Mutating a nanobody against an Enterobacterales DUF2511 protein

The target was a DUF2511 domain-containing protein from Enterobacterales. The nanobody (VHH) sat on a site made largely of loops, with neighboring helices contributing the rest apart from a little strand.

Target sequence: MKKLILLALTLSFCGTALAKENSEAVFKRDFSDEWPLSFDRAVLTCVPGNGVFVINPMSEIKYPINGIAQGLAKSGRVKAGDLNSVWLDDPDYPGTKKSIGVLLDKGLELCD

Starting nanobody: EVQLVESGGGLVQAGGSLRLSCVASGIDLDDNQLAWYRQPPGNERDWVATISFGKPRYADSVKGRFTVSRDNAKNTLYLQMNSLEPEDTATYYCWDGTPKIWGQGTLVTVSS

A model of the two together, with the target as the first chain:
């Protein structure tokens, strides 16, 4: 066991290298009209167990975008905001929000 | 493939109740918003209710009479319709936020 290998913060320095959190910056300009959030840049992250969050880098608030992440937020394991407060309405389908799927798909690619 | 199958429609007298079901396959209902729409005979499809991450929303015309809910273990969306009026006569559709994926619908006829 290599606790002293806490070497690089950005490396796989956790013991048995089980799961690690991955993240990626995403930008409204890369998604055209399909961008679903009220802020124009975000950080996607996948936490152990395949919970996917989107983070507003200005406020640092995390928003769950799949059921696993919502469960983590409800249990209090992850402090999170209410996605509905930043999730844009879909003008073509009144009463519903724009699809979050474009962000979720990219966020899931970060899970190992 | 994503597939949505509605059921529970039928003929009911005004003041009556029905519960509609929408069984989904090919998607995890926890990861999306889900909605009910209805198309009255000869009219455009209208929004009825949406549930996203446990938060329901309703069109004004059904608020207080209809309840949308989700059973994640059965991968099923429900619409409980109470105090039905003849104006509720329509084909009811569930929808998962994907523009081209609608079910076949279930017909609700409310007689006076």
């Amino acid at each position: 066991m290599k606790k002293l290998i806490l070497l690089a913060l950005t490396l796989s320095f956790c013991g048995t290298a089980l799961a690690k959190e991955n993240s990626e910056a995403v930008f409204k300009r890369d998604f055209s009209d399909e961008w679903p959030l009220s802020f124009d840049r975000a950080v996607l992250t996948c936490v152990p167990g395949n919970g996917v969050f989107v983070i507003n880098p200005m406020s640092e608030i995390k928003y769950p975008i799949n059921g696993i992440a919502q469960g983590l937020a409800k249990s209090g394991r992850v402090k999170a905001g209410d996605l509905n407060s930043v999730w844009l309405d879909d003008p073509d389908y009144p009463g519903t929000k724009k699809s979050i799927g474009v962000l979720l798909d990219k966020g899931l690619e970060l899970c190992d | 493939e994503v597939q949505l199958v509605e059921s529970g429609g039928g003929l009911v007298q005004a003041g009556g109740s029905l519960r509609l079901s929408c069984v989904a396959s090919g998607i995890d209902l926890d990861d999306n918003q889900l909605a009910w729409y209805r198309q009255p005979p000869g009219n455009e499809r209208d929004w009825v209710a949406t549930i996203s991450f446990g938060k329901p929303r309703y069109a004004d015309s059904v608020k207080g009479r209809f309840t949308v809910s989700r059973d994640n273990a059965k991968n099923t969306l429900y619409l409980q319709m109470n105090s039905l009026e003849p104006e509720d006569t329509a084909t009811y559709y569930c929808w998962d936020g994907t523009p081209k994926i609608w079910g076949q619908g279930t017909l609700v006829t409310v007689s006076s």

All structures and binding effects here were predicted, and none was measured. Numbering runs sequentially along each chain, with no antibody scheme. Each mutant was made from, and compared with, the best design so far, called the baseline.

At the start, the binder's Tyr37, Trp47 and Trp95 lay against the target loop spanning Tyr93 to Thr96. Its Asp31 and Gln33 in CDR1 hydrogen bonded to target backbone, and its Phe53 in CDR2 rested on target Ile65, Gln70 and Leu83.

The predicted effect of P56T on binding was neutral, so the baseline stayed. Neither proline nor threonine at this CDR2 position kept in contact with the target.

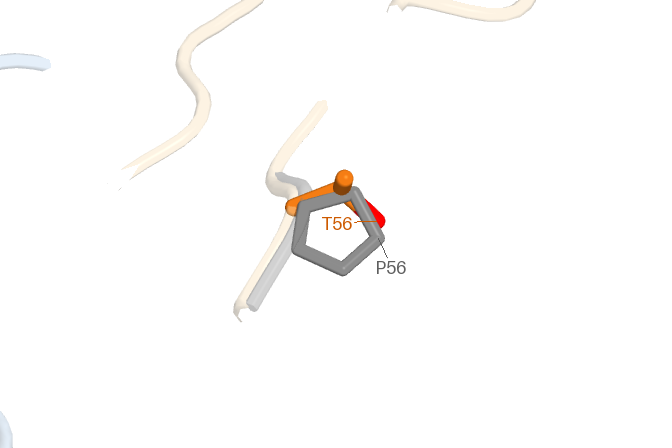
P56T, with the old side chain gray and the new one orange; target residues, blue in close-ups, are too distant to appear here. Dashes in these pictures mark polar contacts in a single prediction; some don't hold up in repeat predictions, and the text doesn't count them.

The D28S variant brought no predicted gain or loss and was set aside. This CDR1 residue had no lasting target contact either way, so removing its charge broke no interface pairing.

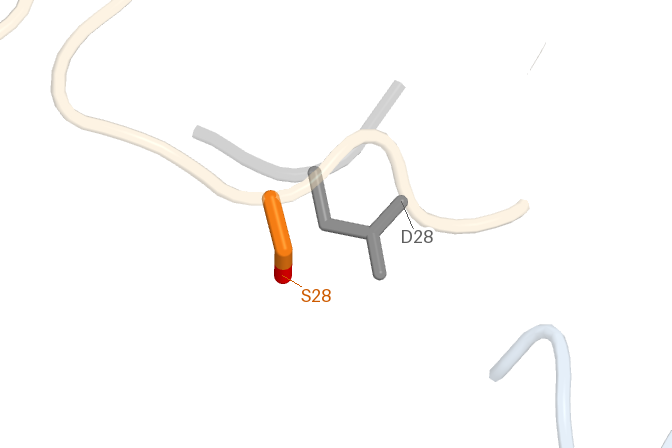
D28S, with no target residue near enough to draw.

What P99R did to predicted binding was strengthen it greatly, making this the new baseline. The CDR3 proline had rested on target Tyr93, whereas the long, positive arginine formed a salt bridge with target Asp105. Binder Asp30 also met target Asn66, and binder Asn32 reached target Ile100 and the Ile65 backbone, while CDR2 lost contacts with target Asp82, Leu83 and Asn84. The charge pair probably helped, though the wider rearrangement may have mattered too.

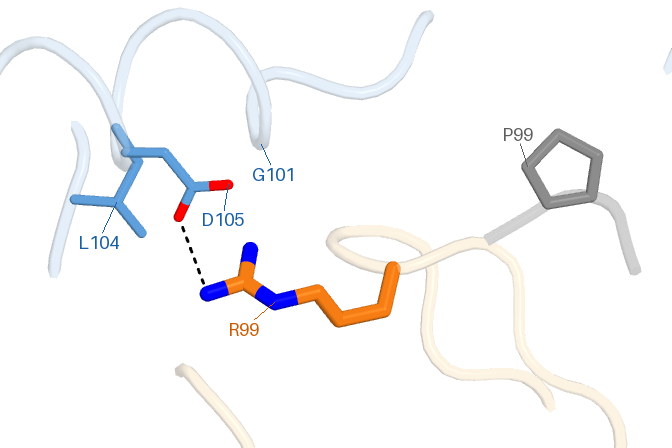
P99R, with the old binder laid onto the new pose, beside target Gly101, Leu104 and Asp105.

The computed effect of G97E was strongly detrimental, and it was discarded. The backbone of this CDR3 glycine had hydrogen bonded to target Ser99. The mutant could not be placed reliably on the target, so poor room for a large charged group is only a possible explanation.

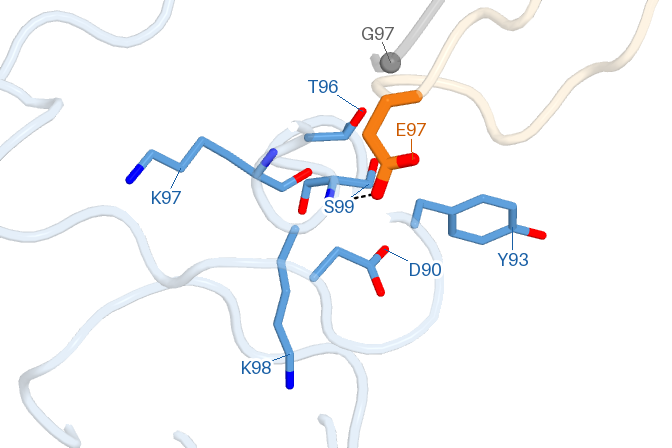
G97E among target Asp90, Tyr93 and Thr96 through Ser99.

The S52R variant was one to drop, predicted to bind far worse. The CDR2 serine had only grazed target Trp87. Arginine lay against that ring and hydrogen bonded to target Asn84, but also pressed its positive charge close to target Lys97. Binder Arg57 lost its bond to the target Gly95 backbone as well. Repulsion and crowding plausibly outweighed the added contacts.

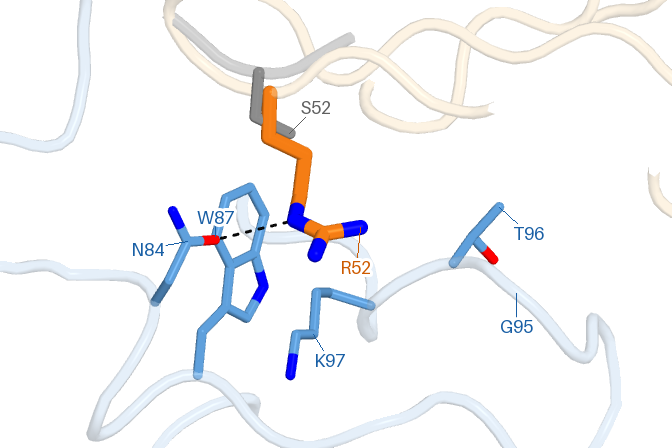
S52R near target Asn84, Trp87 and Lys97.

What F53K did to modelled binding was weaken it sharply, so phenylalanine stayed. Its ring had covered target Ile65, Asn66 and Gln70 in the baseline, while lysine lay along Gln70 and Leu83. A flexible, charged chain was probably a poor substitute for a flat ring over target Ile65 and Asn66. Binder Arg57 also ended up near the like charge of target Lys97.

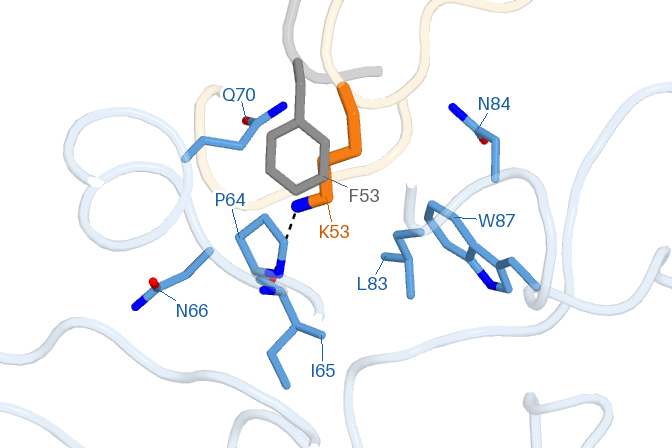
F53K with target Ile65, Asn66, Gln70 and Leu83.

The effect of T98P on predicted binding was severely detrimental, and it was rejected. The backbone hydrogen bond from this CDR3 position to target Ser99 survived, but in CDR1, Asp30 left target Asn66 and Asn32 lost its bond to target Ile65. Proline restricts backbone shape and may have shifted how the binder sat, although the local contacts did not explain so large a loss.

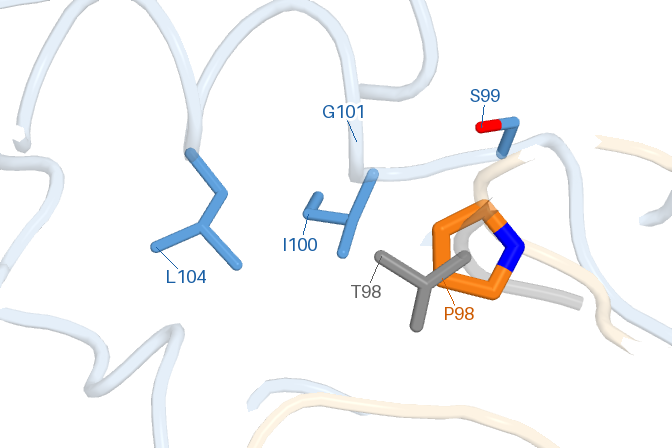
T98P beside target Ser99, Ile100, Gly101 and Leu104.

The D30E+F53S+T98G variant was dropped, with much worse binding expected. Binder Glu30 gave up the aspartate's contact with target Asn66, and the small Ser53 only brushed target Gln70, Leu83 and Trp87. Binder Gly98 kept the backbone bond to target Ser99. Loss of the ring was a reasonable suspect given F53K, but the mutations could not be judged separately.

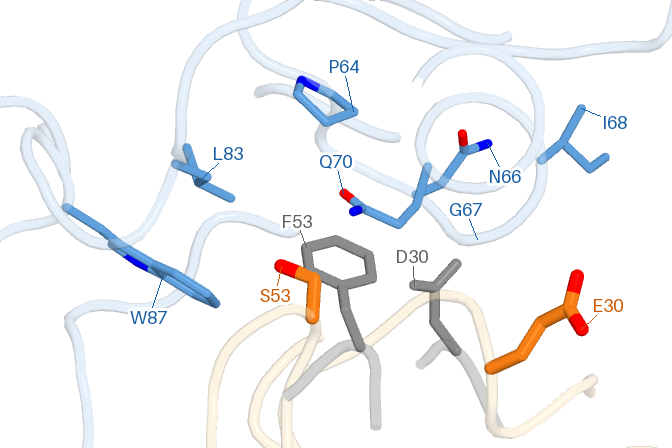
F53S and D30E with target Asn66, Gly67, Ile68, Gln70, Leu83 and Trp87.

What G97N did to computed binding was weaken it, leaving the baseline unchanged. Asparagine retained the backbone bond to target Ser99, leaned on that residue and added a hydrogen bond to the target Lys97 backbone. Meanwhile binder Asp30 and Lys100 came away from target Asn66 and Ser99, respectively. Fitting the larger side chain may have carried a cost, but the contacts gave no clear answer.

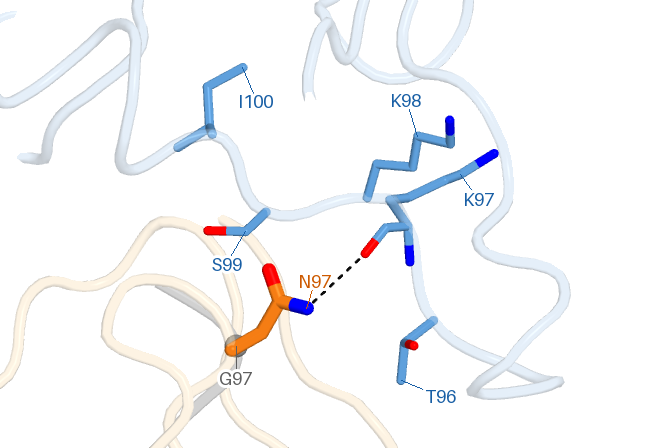
G97N along target Thr96 through Ile100.

The predicted effect of N32R+R57T+T98Y was neutral, and the set was not kept. Binder Tyr98 added contacts with the target helix, lying on Gly101 and Leu104 and hydrogen bonding to Asp105. However, binder Arg32 lost the asparagine's hold on target Ile65 and Ile100, and Thr57 lacked the arginine's bond to target Gly95. Gains and losses may have cancelled.

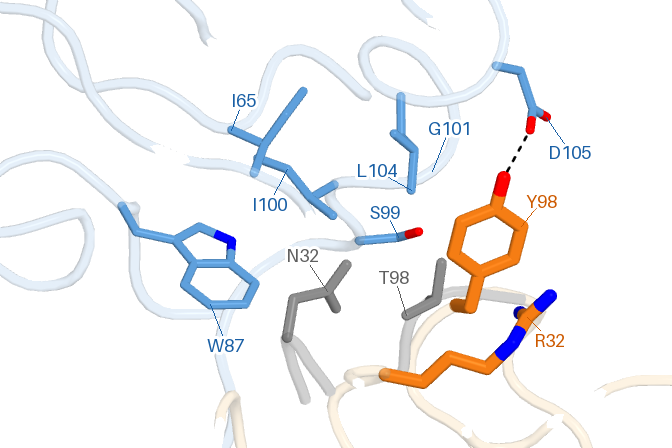
T98Y and N32R with target Ile65, Ile100, Gly101, Leu104 and Asp105.

The A35G+R57P+R99K variant was a reject, modelled as binding worse. Binder Ala35 had skimmed target Thr96, Arg57 had bonded to target Gly95, and Arg99 had paired with target Asp105. None of their replacements held a contact. Keeping a positive charge at binder position 99 thus did not preserve the salt bridge here, though any of the mutations could have contributed to the decline.

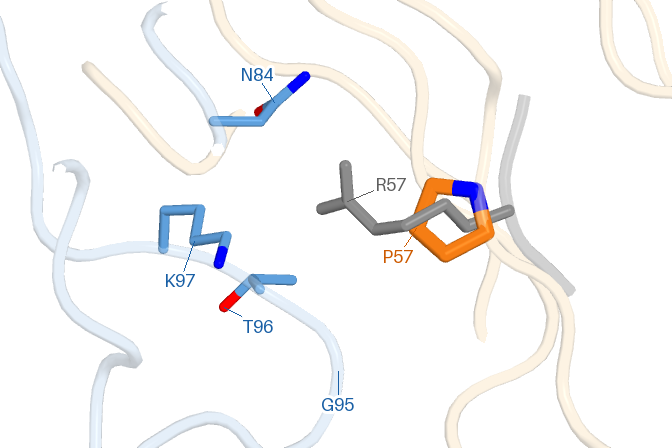
R57P near target Asn84, Gly95, Thr96 and Lys97.

What F53H+G54L+T98K did to predicted binding was strengthen it, and all three entered the baseline. Binder His53 kept a ring on target Ile65 and Asn66, touched Trp87 and hydrogen bonded to the Pro64 backbone, which a phenylalanine side chain cannot do. Where glycine had offered no contact, binder Leu54 covered target Gln70 and the hydrophobic Leu83 and Trp87. Binder Lys98 formed a salt bridge with target Asp105. CDR1 also adjusted, with Asp31 engaging target Asn66 and Gly67 as binder Asp30 and Asn32 let go. Each new side chain looked suited to its surroundings, but the credit belonged to the set.

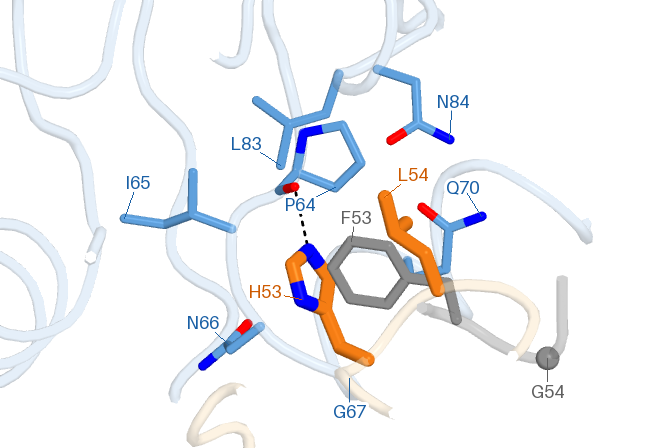
F53H and G54L with target Pro64, Ile65, Asn66, Gln70 and Leu83.

The computed effect of D31G+R57S+G97N was neutral, so the baseline held. Binder Gly31 lost the aspartate's bond to target Gly67, and Ser57 lost the arginine's bond to target Gly95. In possible compensation, binder Asp30 took over at the Gly67 backbone, and binder Asn97 bonded to the backbone of target Lys97 and Ser99.

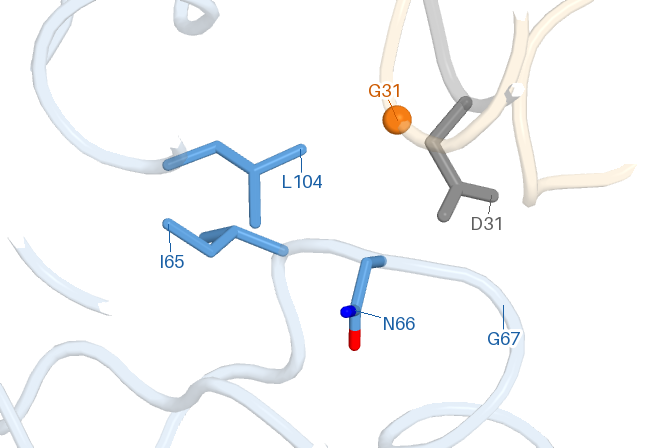
D31G beside target Ile65, Asn66, Gly67 and Leu104.

The G97S variant was a keeper, predicted to bind better. Like the glycine in this baseline, serine made only glancing contact with target Ser99, and the sole addition was binder Thr50 settling against target Thr96. Those contacts hardly explained the gain. A small side chain may have steadied CDR3 without demanding the space that asparagine or glutamate needs.

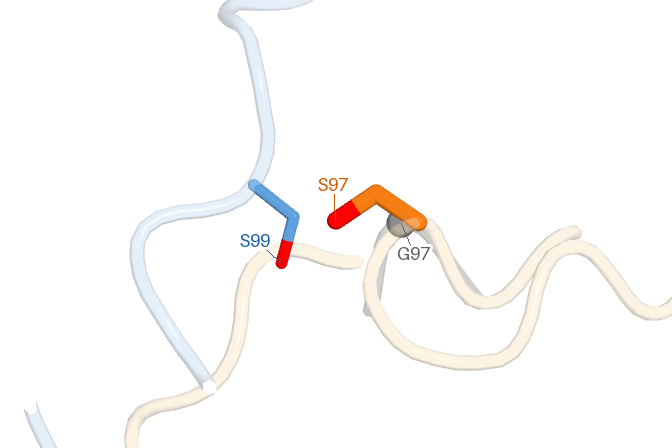
G97S next to target Ser99.

What D30V+R57T+R99T did to modelled binding was improve it, and the set was carried forward. Binder positions 30 and 99 had no stable target contact before or after; Arg99 had by then lost its salt bridge, and binder Lys98 was paired with target Asp105. Binder Thr57 merely grazed target Gly95, where arginine had made a hydrogen bond. No new contact accounted for the result, though shedding positive charge near a lysine-bearing target loop might have helped.

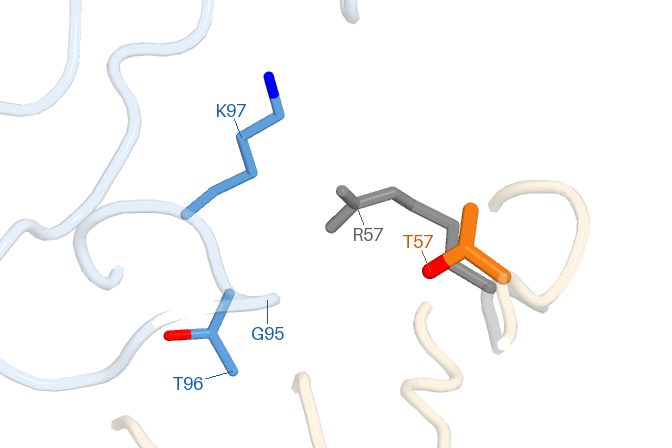
R57T beside target Gly95, Thr96 and Lys97.

The expected effect of D31A+L54M+K98R on binding was detrimental, and it was not adopted. Binder Ala31 lost the contacts with target Asn66 and Gly67. Binder Met54 still reached target Leu83 and Trp87 but no longer Gln70. Binder Arg98 kept the salt bridge to target Asp105 and added a bond to the Gly101 backbone, so the visible losses pointed toward the other two mutations without isolating either.

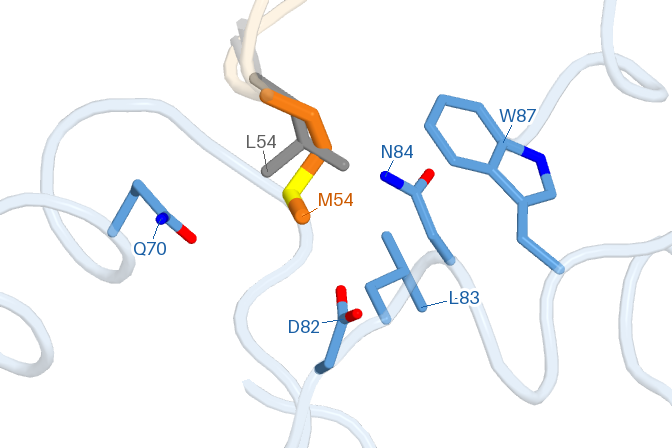
L54M with target Gln70, Leu83 and Trp87.

The H53T+T57G+W95Y variant was discarded, with weaker binding predicted. Binder Thr53 retained only target Asn66, giving up Pro64, Ile65 and Trp87. Binder Gly57 lost a faint contact with target Gly95, and binder Tyr95 kept target Tyr93 but not Thr96. Every replacement was smaller, and together they probably covered too little of the site.

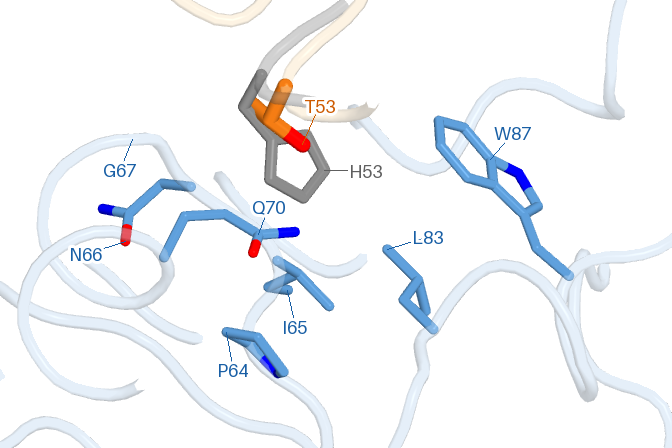
H53T with target Pro64, Ile65, Asn66 and Trp87.

What H53F+L54F+S97P did to computed binding was weaken it greatly, so the baseline stood. The phenylalanines spread widely, binder Phe53 reaching target Gly67, Gln70 and Leu83 and Phe54 adding target Asn84, but the histidine's bond to target Pro64 disappeared. Binder Pro97 only skimmed target Lys97 and Ser99, while binder Gln33 and Ser52 slipped off target Thr96 and Trp87, respectively. Crowding in CDR2, a constrained CDR3 or the missing bond could each have contributed.

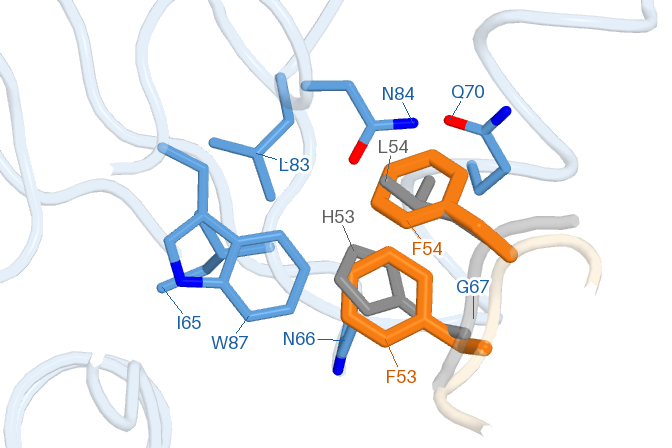
H53F and L54F with target Ile65, Asn66, Gln70, Leu83, Asn84 and Trp87.

The predicted effect of K100R was neutral, and lysine was retained. This CDR3 residue exchanged contact with target Tyr93 for a salt bridge with target Glu34, apparently an even trade.

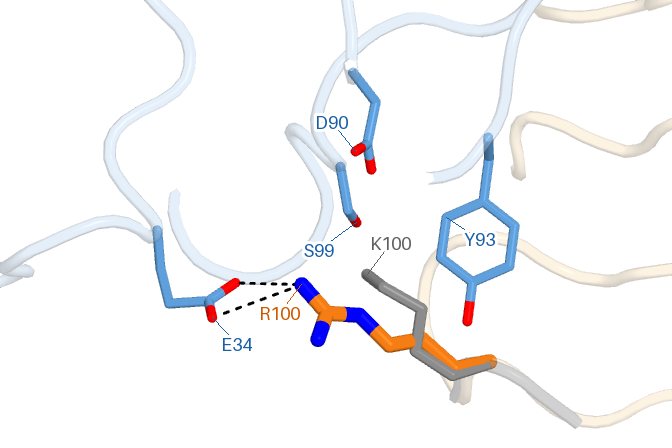
K100R near target Glu34, Asp90, Tyr93 and Ser99.

The best design overall carried D30V+F53H+G54L+R57T+G97S+T98K+P99T relative to the start. It was predicted to bind far better than the starting nanobody, and its interface was modelled with confidence.

Final sequence: EVQLVESGGGLVQAGGSLRLSCVASGIDLVDNQLAWYRQPPGNERDWVATISHLKPTYADSVKGRFTVSRDNAKNTLYLQMNSLEPEDTATYYCWDSKTKIWGQGTLVTVSS

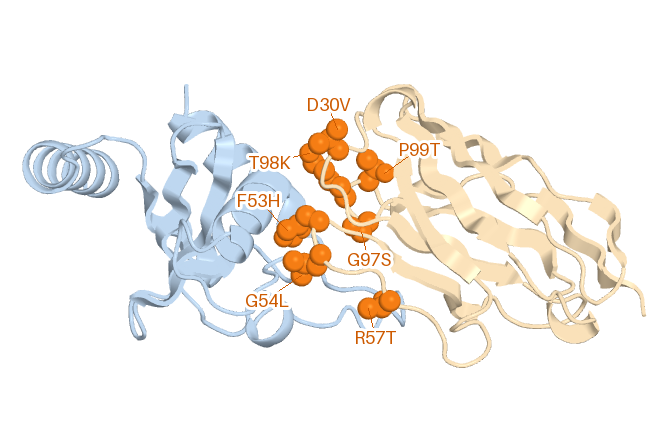
The final complex, with the target pale blue, the binder pale orange and side chains that differ from the start shown as orange spheres.

For this target, the predictions favored a ring at binder position 53 over target Ile65 and Asn66, and a hydrophobic neighbor at 54 against target Leu83 and Trp87. Histidine and leucine filled those roles in the best design, with histidine also bonding to target Pro64. They also favored a positive CDR3 side chain that actually reached target Asp105, supplied first by Arg99 and later by Lys98. The binder's aromatic Tyr37, Trp47, Trp95 and Trp102 held the target loop from Tyr93 to Thr96, while its polar Asp31, Gln33 and Thr50 bonded to target backbone, although most of these were never varied.

Small residues were favored at binder positions 52 and 97, with serine the best tried at both. The predictions argued against arginine at binder position 52 beside target Lys97, removing the ring at 53, glutamate at 97 and proline at 98, with proline at 97 suspect as part of a set. Extra contacts alone were a poor guide, since several mutants added hydrogen bonds or salt bridges without any predicted gain.